# A nanobody against the Clp protease adaptor ClpS

The surface of Bacteroidota ClpS covered by this nanobody consisted of a loop and neighboring helices, with acidic and polar groups set around exposed aromatic side chains.

Target sequence: MKEKSKVHESIDSGKNKIWSLTLYNDDIHTFDYVIKALIEVCGHDFVQAEQCAFITHYKGRCQVRTGEREDLKPMKERLVVKELKAIIE

Starting nanobody: QVQLQESGGGLVQAGGSLRLSCAASGQISGIFAMGWFRQAPGKEREFVALIFRRSGGTYYADSVQGRFTISRDNAETTVYLQMNSLKPEDTAVYYCAAGRGETGLGRDFFKYWGQGTQVTVSS

Modelled complex:
């Protein structure tokens, strides 16, 4: 599910909270490494992964997925296994 | 090493347009992205626009979104910045910059820089 444009806007109100999986910058991993991880774990296409890697670098962090916490949890765990700093928030 | 050469700067009236070019030469095969920065007198250098060399994806600073367009030639060795609806605030030296994919995410990505080209927008 590639929802770069999915914002925390509730048109219908009152449903489950939509969570964000956020990647944070580090000074260890290369752009190539991060791009590959985002494609494998988060289902990004190549352009999306490139943009998220650059945003993570430039802004310090990037929202890489949204959804229910239970759906994001295994993705977060896989990113952590790859030694990337990822937080569900 | 990579050499970057800007051209196309000049003087233009507010509301006008200008197109900058940046030609890359040398060991360009590993260049991941090319882009533009600018620096006005007495201010810090700021990001303007970026294009990913392989995919063609783009990213823009908020201050130029909708007015500036970054593009590249078919050989992917020259990058252009089309600047429309220019304002006096766009007056700056514009620098072409490039970075490699092997760069660590937390380090300075843009390691190659041109000499800069002056853009002056008169009111």
């Amino acid at each position: 599910m590639k929802e770069k444009s999915k914002v925390h806007e509730s048109i219908d109100s009152g449903k489950n909270k939509i969570w964000s999986l956020t990647l944070y910058n580090d000074d260890i991993h290369t752009f190539d490494y991060v791009i590959k991880a985002l494609i494998e774990v988060c289902g990004h296409d190549f352009v999306q992964a490139e943009q998220c890697a650059f945003i993570t670098h430039y802004k310090g962090r990037c929202q890489v997925r949204t959804g229910e916490r239970e759906d994001l949890k295994p993705m977060k765990e896989r990113l952590v296994v790859k030694e990337l700093k990822a937080i569900i928030e | 090493q990579v050499q970057l050469q800007e051209s196309g700067g000049g003087l233009v009236q507010a509301g006008g347009s200008l197109r900058l070019s940046c030609a890359a030469s040398g060991q360009i095969s590993g260049i991941f992205a090319m882009g533009w920065f600018r620096q006005a007198p007495g201010k810090e250098r700021e990001f303007v626009a970026l294009i990913f060399r392989r995919s063609g994806g783009t990213y823009y600073a908020d201050s130029v979104q909708g007015r500036f367009t970054i593009s590249r030639d078919n050989a992917e060795t020259t990058v252009y910045l089309q600047m429309n609806s220019l304002k006096p605030e766009d007056t700056a030296v514009y620098y072409c910059a490039a970075g490699r994919g092997e760069t660590g995410l937390g380090r300075d990505f843009f390691k190659y820089w041109g000499q800069g080209t002056q853009v002056t927008v008169s009111s």

Numbering runs sequentially along each chain rather than by an antibody scheme. All structures and binding effects here were computed, not measured, and may be mistaken. Each variant was made from the running best, initially the starting nanobody, and compared with it.

1. F32Y/S55D changed the binder's CDR1 Phe32, which lay against target Phe31, Ile35 and Glu50, and its CDR2 Ser55, which touched target Phe46 and hydrogen-bonded to Glu50. The pair was predicted to destabilize the complex greatly and was dropped. No reliable pose emerged. Aspartate may have repelled Glu50, but the tyrosine could also have been responsible.

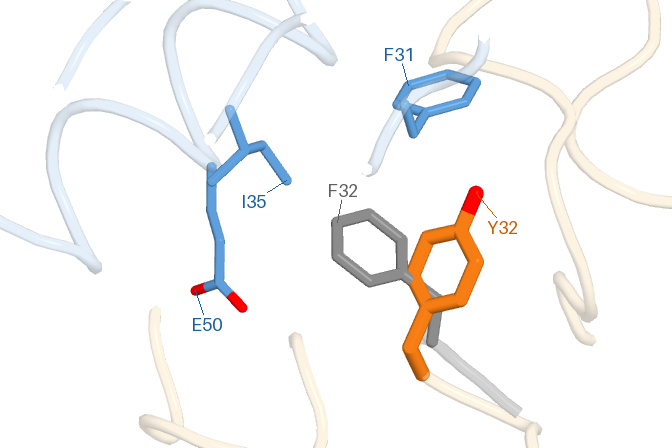
F32Y laid onto the earlier pose, with the old side chain gray, the new one orange, and target Phe31, Ile35 and Glu50 blue. Dashes in these pictures mark polar contacts in a single prediction; the description keeps to bonds found in a majority of the models.

2. L50Y replaced a CDR2 leucine resting on target Phe54. Strong destabilization was predicted, and leucine stayed. The model could not place the binder with confidence; perhaps tyrosine's shape or hydroxyl suited this nonpolar contact poorly.

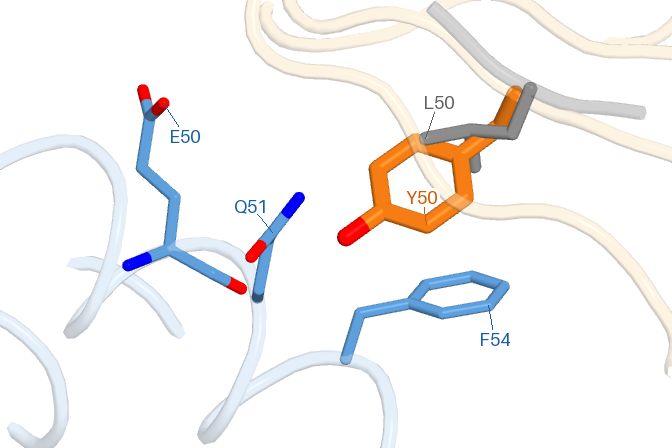
L50Y near target Glu50, Gln51 and Phe54.

3. S55I altered only the binder serine beside target Phe46 and Glu50. It was predicted to destabilize the complex severely and was discarded. The pose was uncertain, but isoleucine has no hydroxyl to offer Glu50, and its branched bulk may have crowded the site.

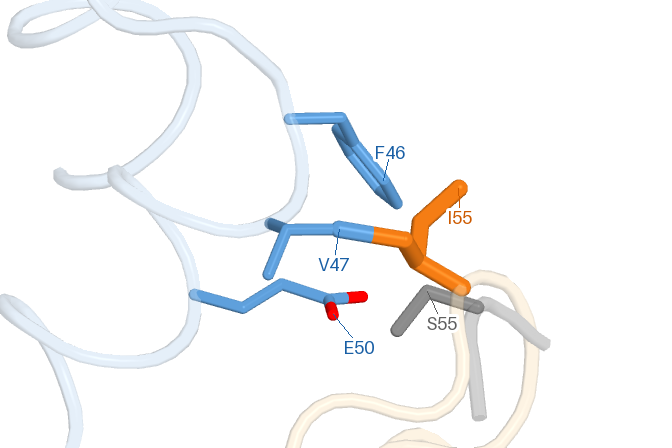
S55I near target Phe46, Val47 and Glu50.

4. F32I/F52L exchanged two binder rings for aliphatic side chains: Phe32, against target Phe31, Ile35 and Glu50, and CDR2 Phe52, against target Glu50, Gln51 and Phe54. The prediction was a large loss of stability, so both rings remained. No dependable pose resulted. Either smaller residue might have left a gap.

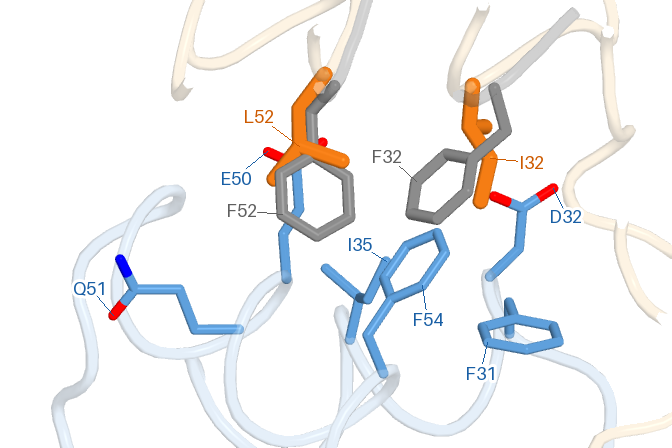
F32I/F52L among target Phe31, Ile35, Glu50, Gln51 and Phe54.

5. F52H put a smaller, polar ring where the binder's phenylalanine met target Glu50, Gln51 and Phe54. Predicted to destabilize the complex sharply, it was set aside. The binder had no clear placement, suggesting that this site needed nonpolar bulk more than aromaticity itself.

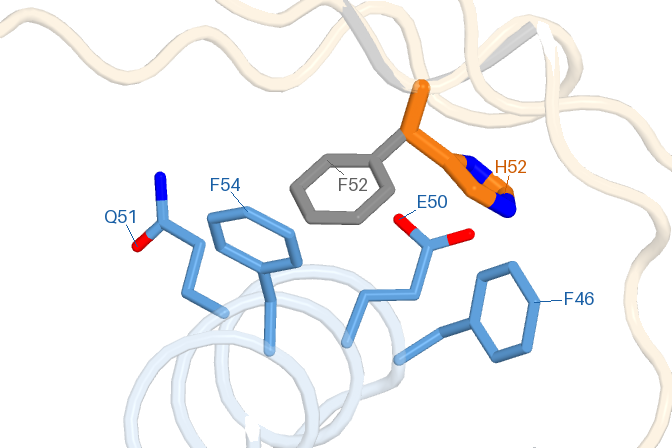
F52H laid onto the earlier pose, near target Glu50, Gln51 and Phe54.

6. E102T/G104K changed two CDR3 residues at the edge of contact: Glu102 grazed target Thr30 and Asp32, and Gly104 grazed target His29, Thr30 and Phe31. The variant was predicted to stabilize the complex greatly and became the running best. Thr102 remained peripheral, Lys104 lay against target Asp27 and Ile28, and the binder's Arg107 gained a salt bridge to Asp27. Removing a negative charge and adding a positive one probably suited this acidic patch, although neither edit was tested alone.

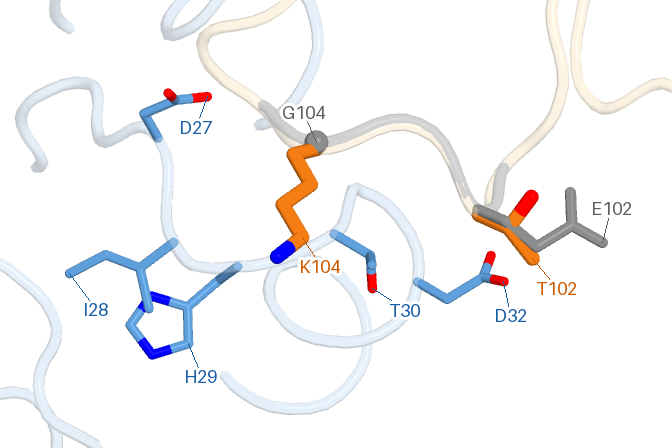
E102T/G104K beside target Asp27, Ile28, His29, Thr30 and Asp32.

7. L105M/D108P also lay in CDR3. Leu105 nestled among target Asn25, Phe31, Val34, Ala53, Thr56 and His57, with its backbone bonded to His29 and His57; Asp108 had no lasting contact. The pair was predicted to stabilize the complex and was carried forward. Met105 kept these interactions, except that a hydrogen bond from its backbone replaced the packing on Asn25. Pro108 stayed clear of the target, and the binder's Lys104 left Ile28. Flexible methionine may have fitted the pocket better, or proline may have stiffened the loop while removing a negative charge.

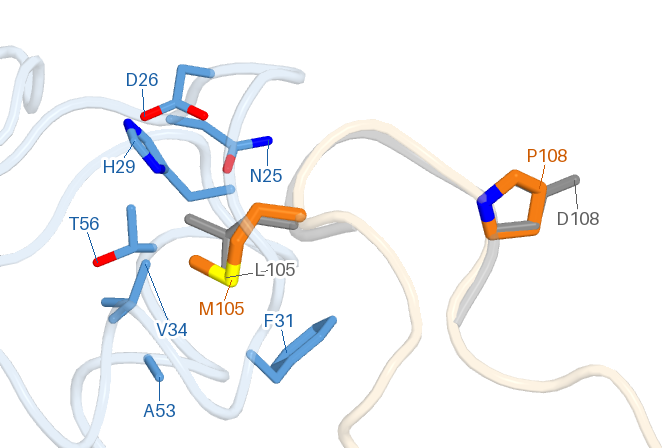
L105M/D108P with target Asn25, His29, Phe31, Val34, Ala53 and Thr56.

8. L50W/R107Y replaced the binder's leucine on target Phe54 and its arginine paired with target Asp27. Together they were predicted to destabilize the complex and were not kept. Trp50 reached target Phe54 and Tyr58, but the binder's framework Phe47 lost both, and Tyr107 only brushed target Asp27 and His57. Displaced packing or the missing salt bridge could explain the loss.

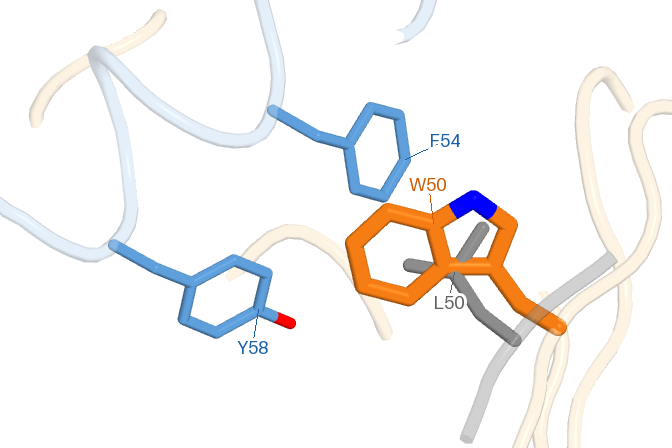
L50W against target Phe54 and Tyr58.

9. F110L shrank a CDR3 residue that touched target Phe54. The model predicted a less stable complex, and phenylalanine was retained. Leu110 made no persistent contact, and the binder's Tyr59 lost target Tyr58. The binder's Phe109 now met Phe54, apparently without making up the difference.

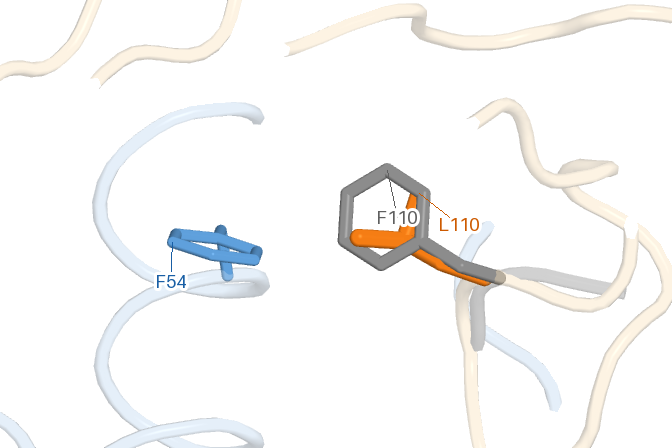
F110L near target Phe54.

10. M105T/P108M changed the binder's methionine in the pocket by target Phe31 and His57, along with its noncontacting proline. Major destabilization was predicted, and the running best stood. No convincing pose was found. Short, branched threonine may have underfilled the pocket, though losing proline might also have loosened the loop.

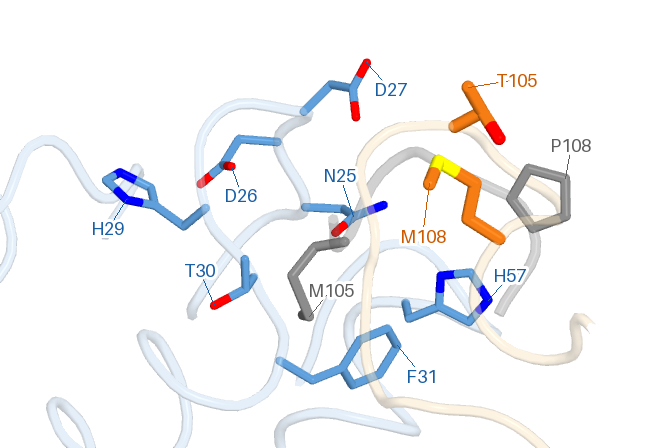
M105T/P108M laid onto the earlier pose, near target Asn25, His29, Phe31 and His57.

11. F52M substituted a flexible, nonpolar chain for the binder's ring on target Glu50, Gln51 and Phe54. It was predicted to destabilize the complex and was dropped. Met52 kept Glu50 and Phe54 but lost Gln51, as did the backbone hydrogen bond from the binder's Thr58. Binder Phe47 also left target Phe54 and Tyr58. A broad nonpolar ring seemed to support the surrounding contacts better.

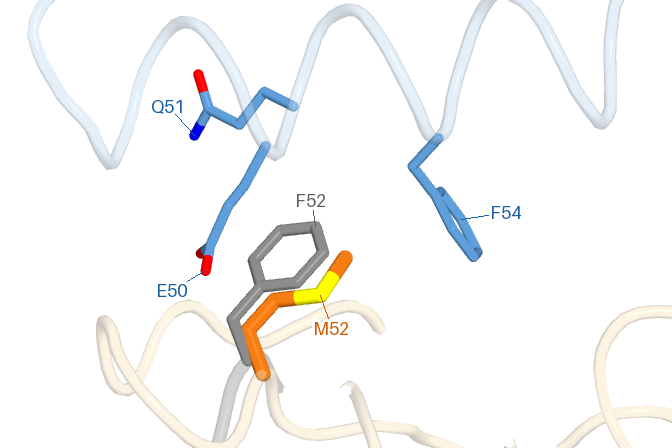
F52M beside target Glu50, Gln51 and Phe54.

12. F109L trimmed a CDR3 ring lying on target Phe31 and His57. This edit was predicted to stabilize the complex and joined the running best. Leu109 held both contacts and added target Phe54, which the binder's Phe110 relinquished. Leucine may have fitted more comfortably among the three target rings.

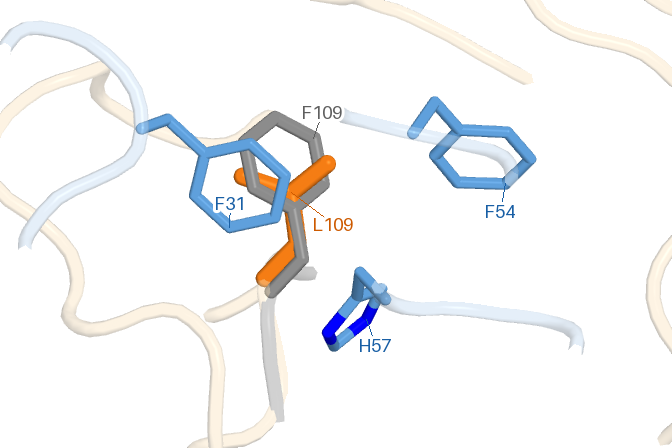
F109L among target Phe31, Phe54 and His57.

13. M105Q placed an amide where the binder's methionine touched target Thr30, Phe31, Val34, Ala53, Thr56 and His57. A steep fall in stability was predicted, so methionine stayed. Gln105 hydrogen-bonded to the backbone of Ala53, but packed only on Phe31 and Val34 and lost the backbone bond to target Asn25. With the two side chains similar in length, burying a polar group was the likely cost.

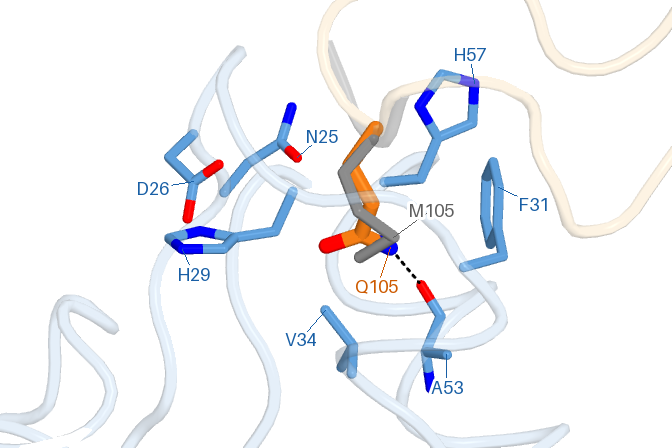
M105Q with target Asn25, His29, Phe31, Val34, Ala53 and His57.

14. R107Y/L109V replaced the binder's Arg107, by then simply resting against target Asp27, and Leu109, which touched target Phe31, Phe54 and His57. The variant was predicted to destabilize the complex heavily and was rejected. Its pose was unresolved. Valine may have been too short to span the rings, and tyrosine removed a positive charge near Asp27.

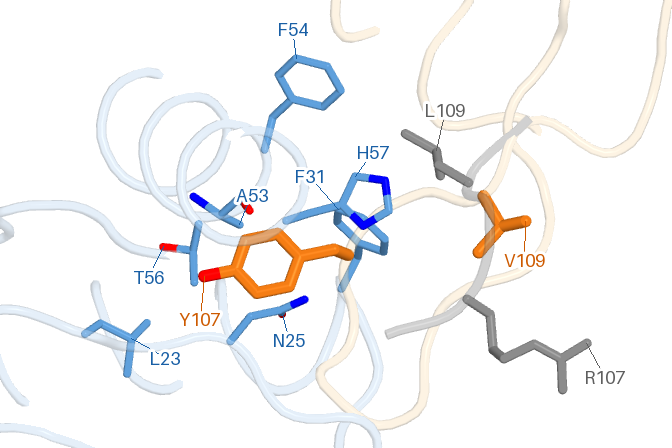
R107Y/L109V laid onto the earlier pose, near target Phe31, Phe54 and His57.

15. S55G/G106S changed the binder's serine bonded to target Glu50 and a CDR3 glycine whose backbone bonded to target Asp26 and Asp27. The predicted destabilization was large, and neither edit was kept. The binder shifted: Gly55 only skimmed target Gln51, Ser106 had no stable contact, and binder Phe32 moved from target Phe31 and Ile35 to Phe54. Losing either set of hydrogen bonds could have started the slip.

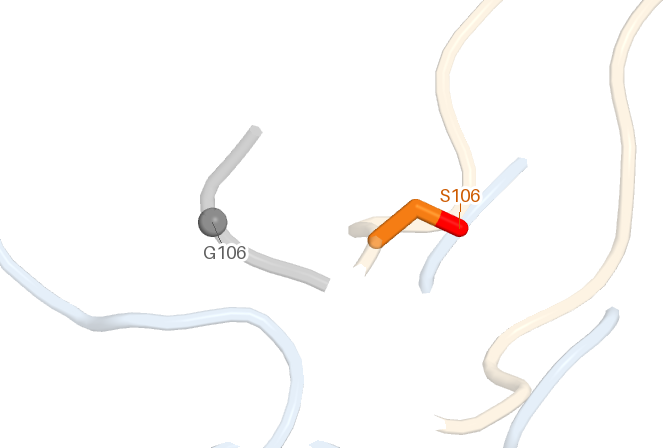
G106S, with the old binder laid onto the new pose and no target residue close enough to draw.

16. F52N/M105K altered the binder's ring on target Glu50, Gln51 and Phe54 and its methionine in the pocket by target Phe31. These edits were predicted to destabilize the complex drastically and were discarded. No trustworthy pose remained, consistent with the earlier costs of polar residues at each position.

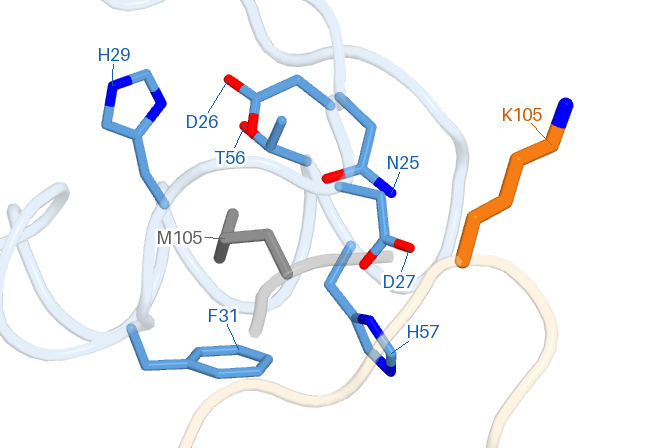
M105K laid onto the earlier pose, near target Asn25, His29, Phe31, Thr56 and His57.

17. S55Q/Y59F lengthened the binder's hydrogen-bond partner for target Glu50 and removed the hydroxyl from CDR2 Tyr59, which lay on target Phe54, Ile55 and Tyr58. A far less stable complex was predicted, leaving the running best unchanged. The binder could not be placed reliably. Glutamine may have been too long for serine's role, but the tyrosine edit's share was unknown.

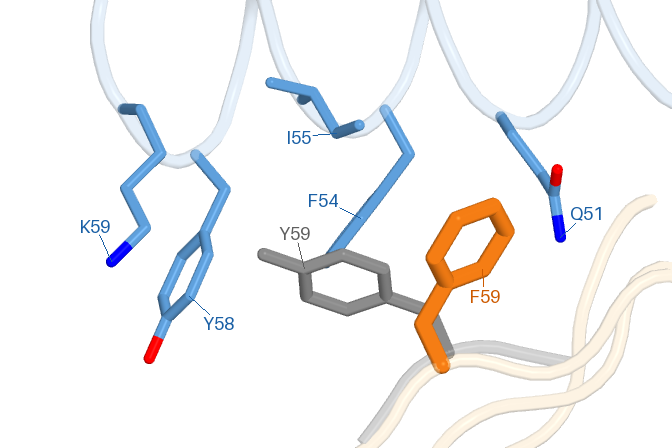
Y59F laid onto the earlier pose, near target Phe54, Ile55 and Tyr58.

18. S55D/G101N changed the binder's serine at target Glu50 and CDR3 Gly101, which bonded backbone to backbone with target Phe31 and Asp32. The pair was predicted to destabilize the complex substantially and was dropped. The binder adopted a different pose, with Asp55 just grazing target Gln51 and Asn101 just grazing Glu50. Charge repulsion or crowding at the former glycine may have displaced it.

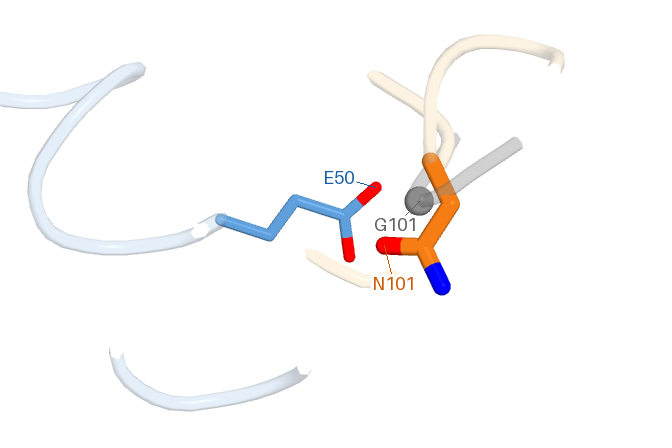
G101N near target Glu50, with the old binder laid onto the new pose.

19. G106E added an acidic side chain where the binder's backbone bonded to target Asp26 and Asp27. It was predicted to destabilize the complex, and glycine remained. Glu106 touched target Asn25, Asp26 and Asp27 and kept the Asp26 bond, but lost the one to Asp27, as the binder's Arg107 lost its contact there. Repulsion from nearby Asp27 probably outweighed the added packing.

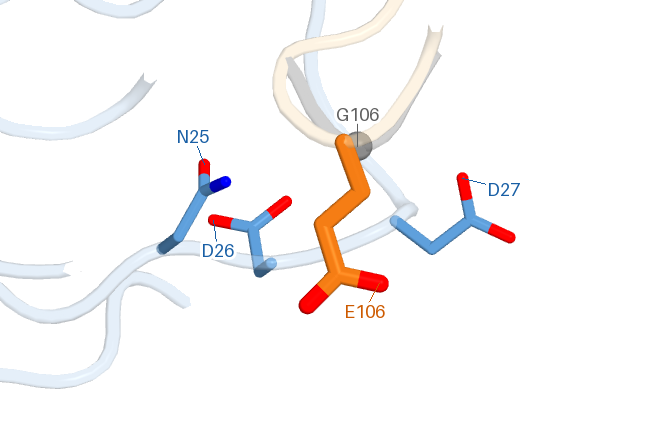
G106E beside target Asn25, Asp26 and Asp27.

The best design overall was variant 12, carrying E102T/G104K/L105M/D108P/F109L, all in CDR3. It had a confidently modelled interface and was predicted to form a far more stable complex than the starting nanobody.

Final sequence: QVQLQESGGGLVQAGGSLRLSCAASGQISGIFAMGWFRQAPGKEREFVALIFRRSGGTYYADSVQGRFTISRDNAETTVYLQMNSLKPEDTAVYYCAAGRGTTKMGRPLFKYWGQGTQVTVSS

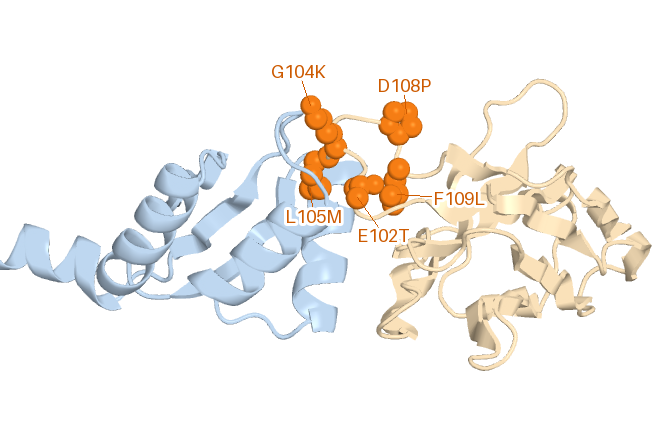
The final complex, with the target pale blue, the binder pale orange and the side chains differing from the start as orange spheres.

Against this target, the predictions favored a nonpolar side chain, such as methionine, at binder position 105, filling the pocket by target Phe31, Val34, Ala53, Thr56 and His57. Around target Phe54 they favored phenylalanine at binder position 52 and leucine at 109, with a small hydrogen-bonding serine at 55 facing target Glu50. Binder Phe32, Phe47, Leu50 and Tyr59 completed the packing, while the backbones of Gly101, Thr103, Met105 and Gly106 held the target's loop and the start of the adjoining helix.

Near target Asp26, Asp27 and Asp32, the predictions favored neutral or positive residues, as in Thr102, Lys104 and Arg107, though that evidence came mostly from paired edits. They argued against acidic side chains facing this patch, polar groups at binder positions 52 and 105, and larger residues at 50 and 55.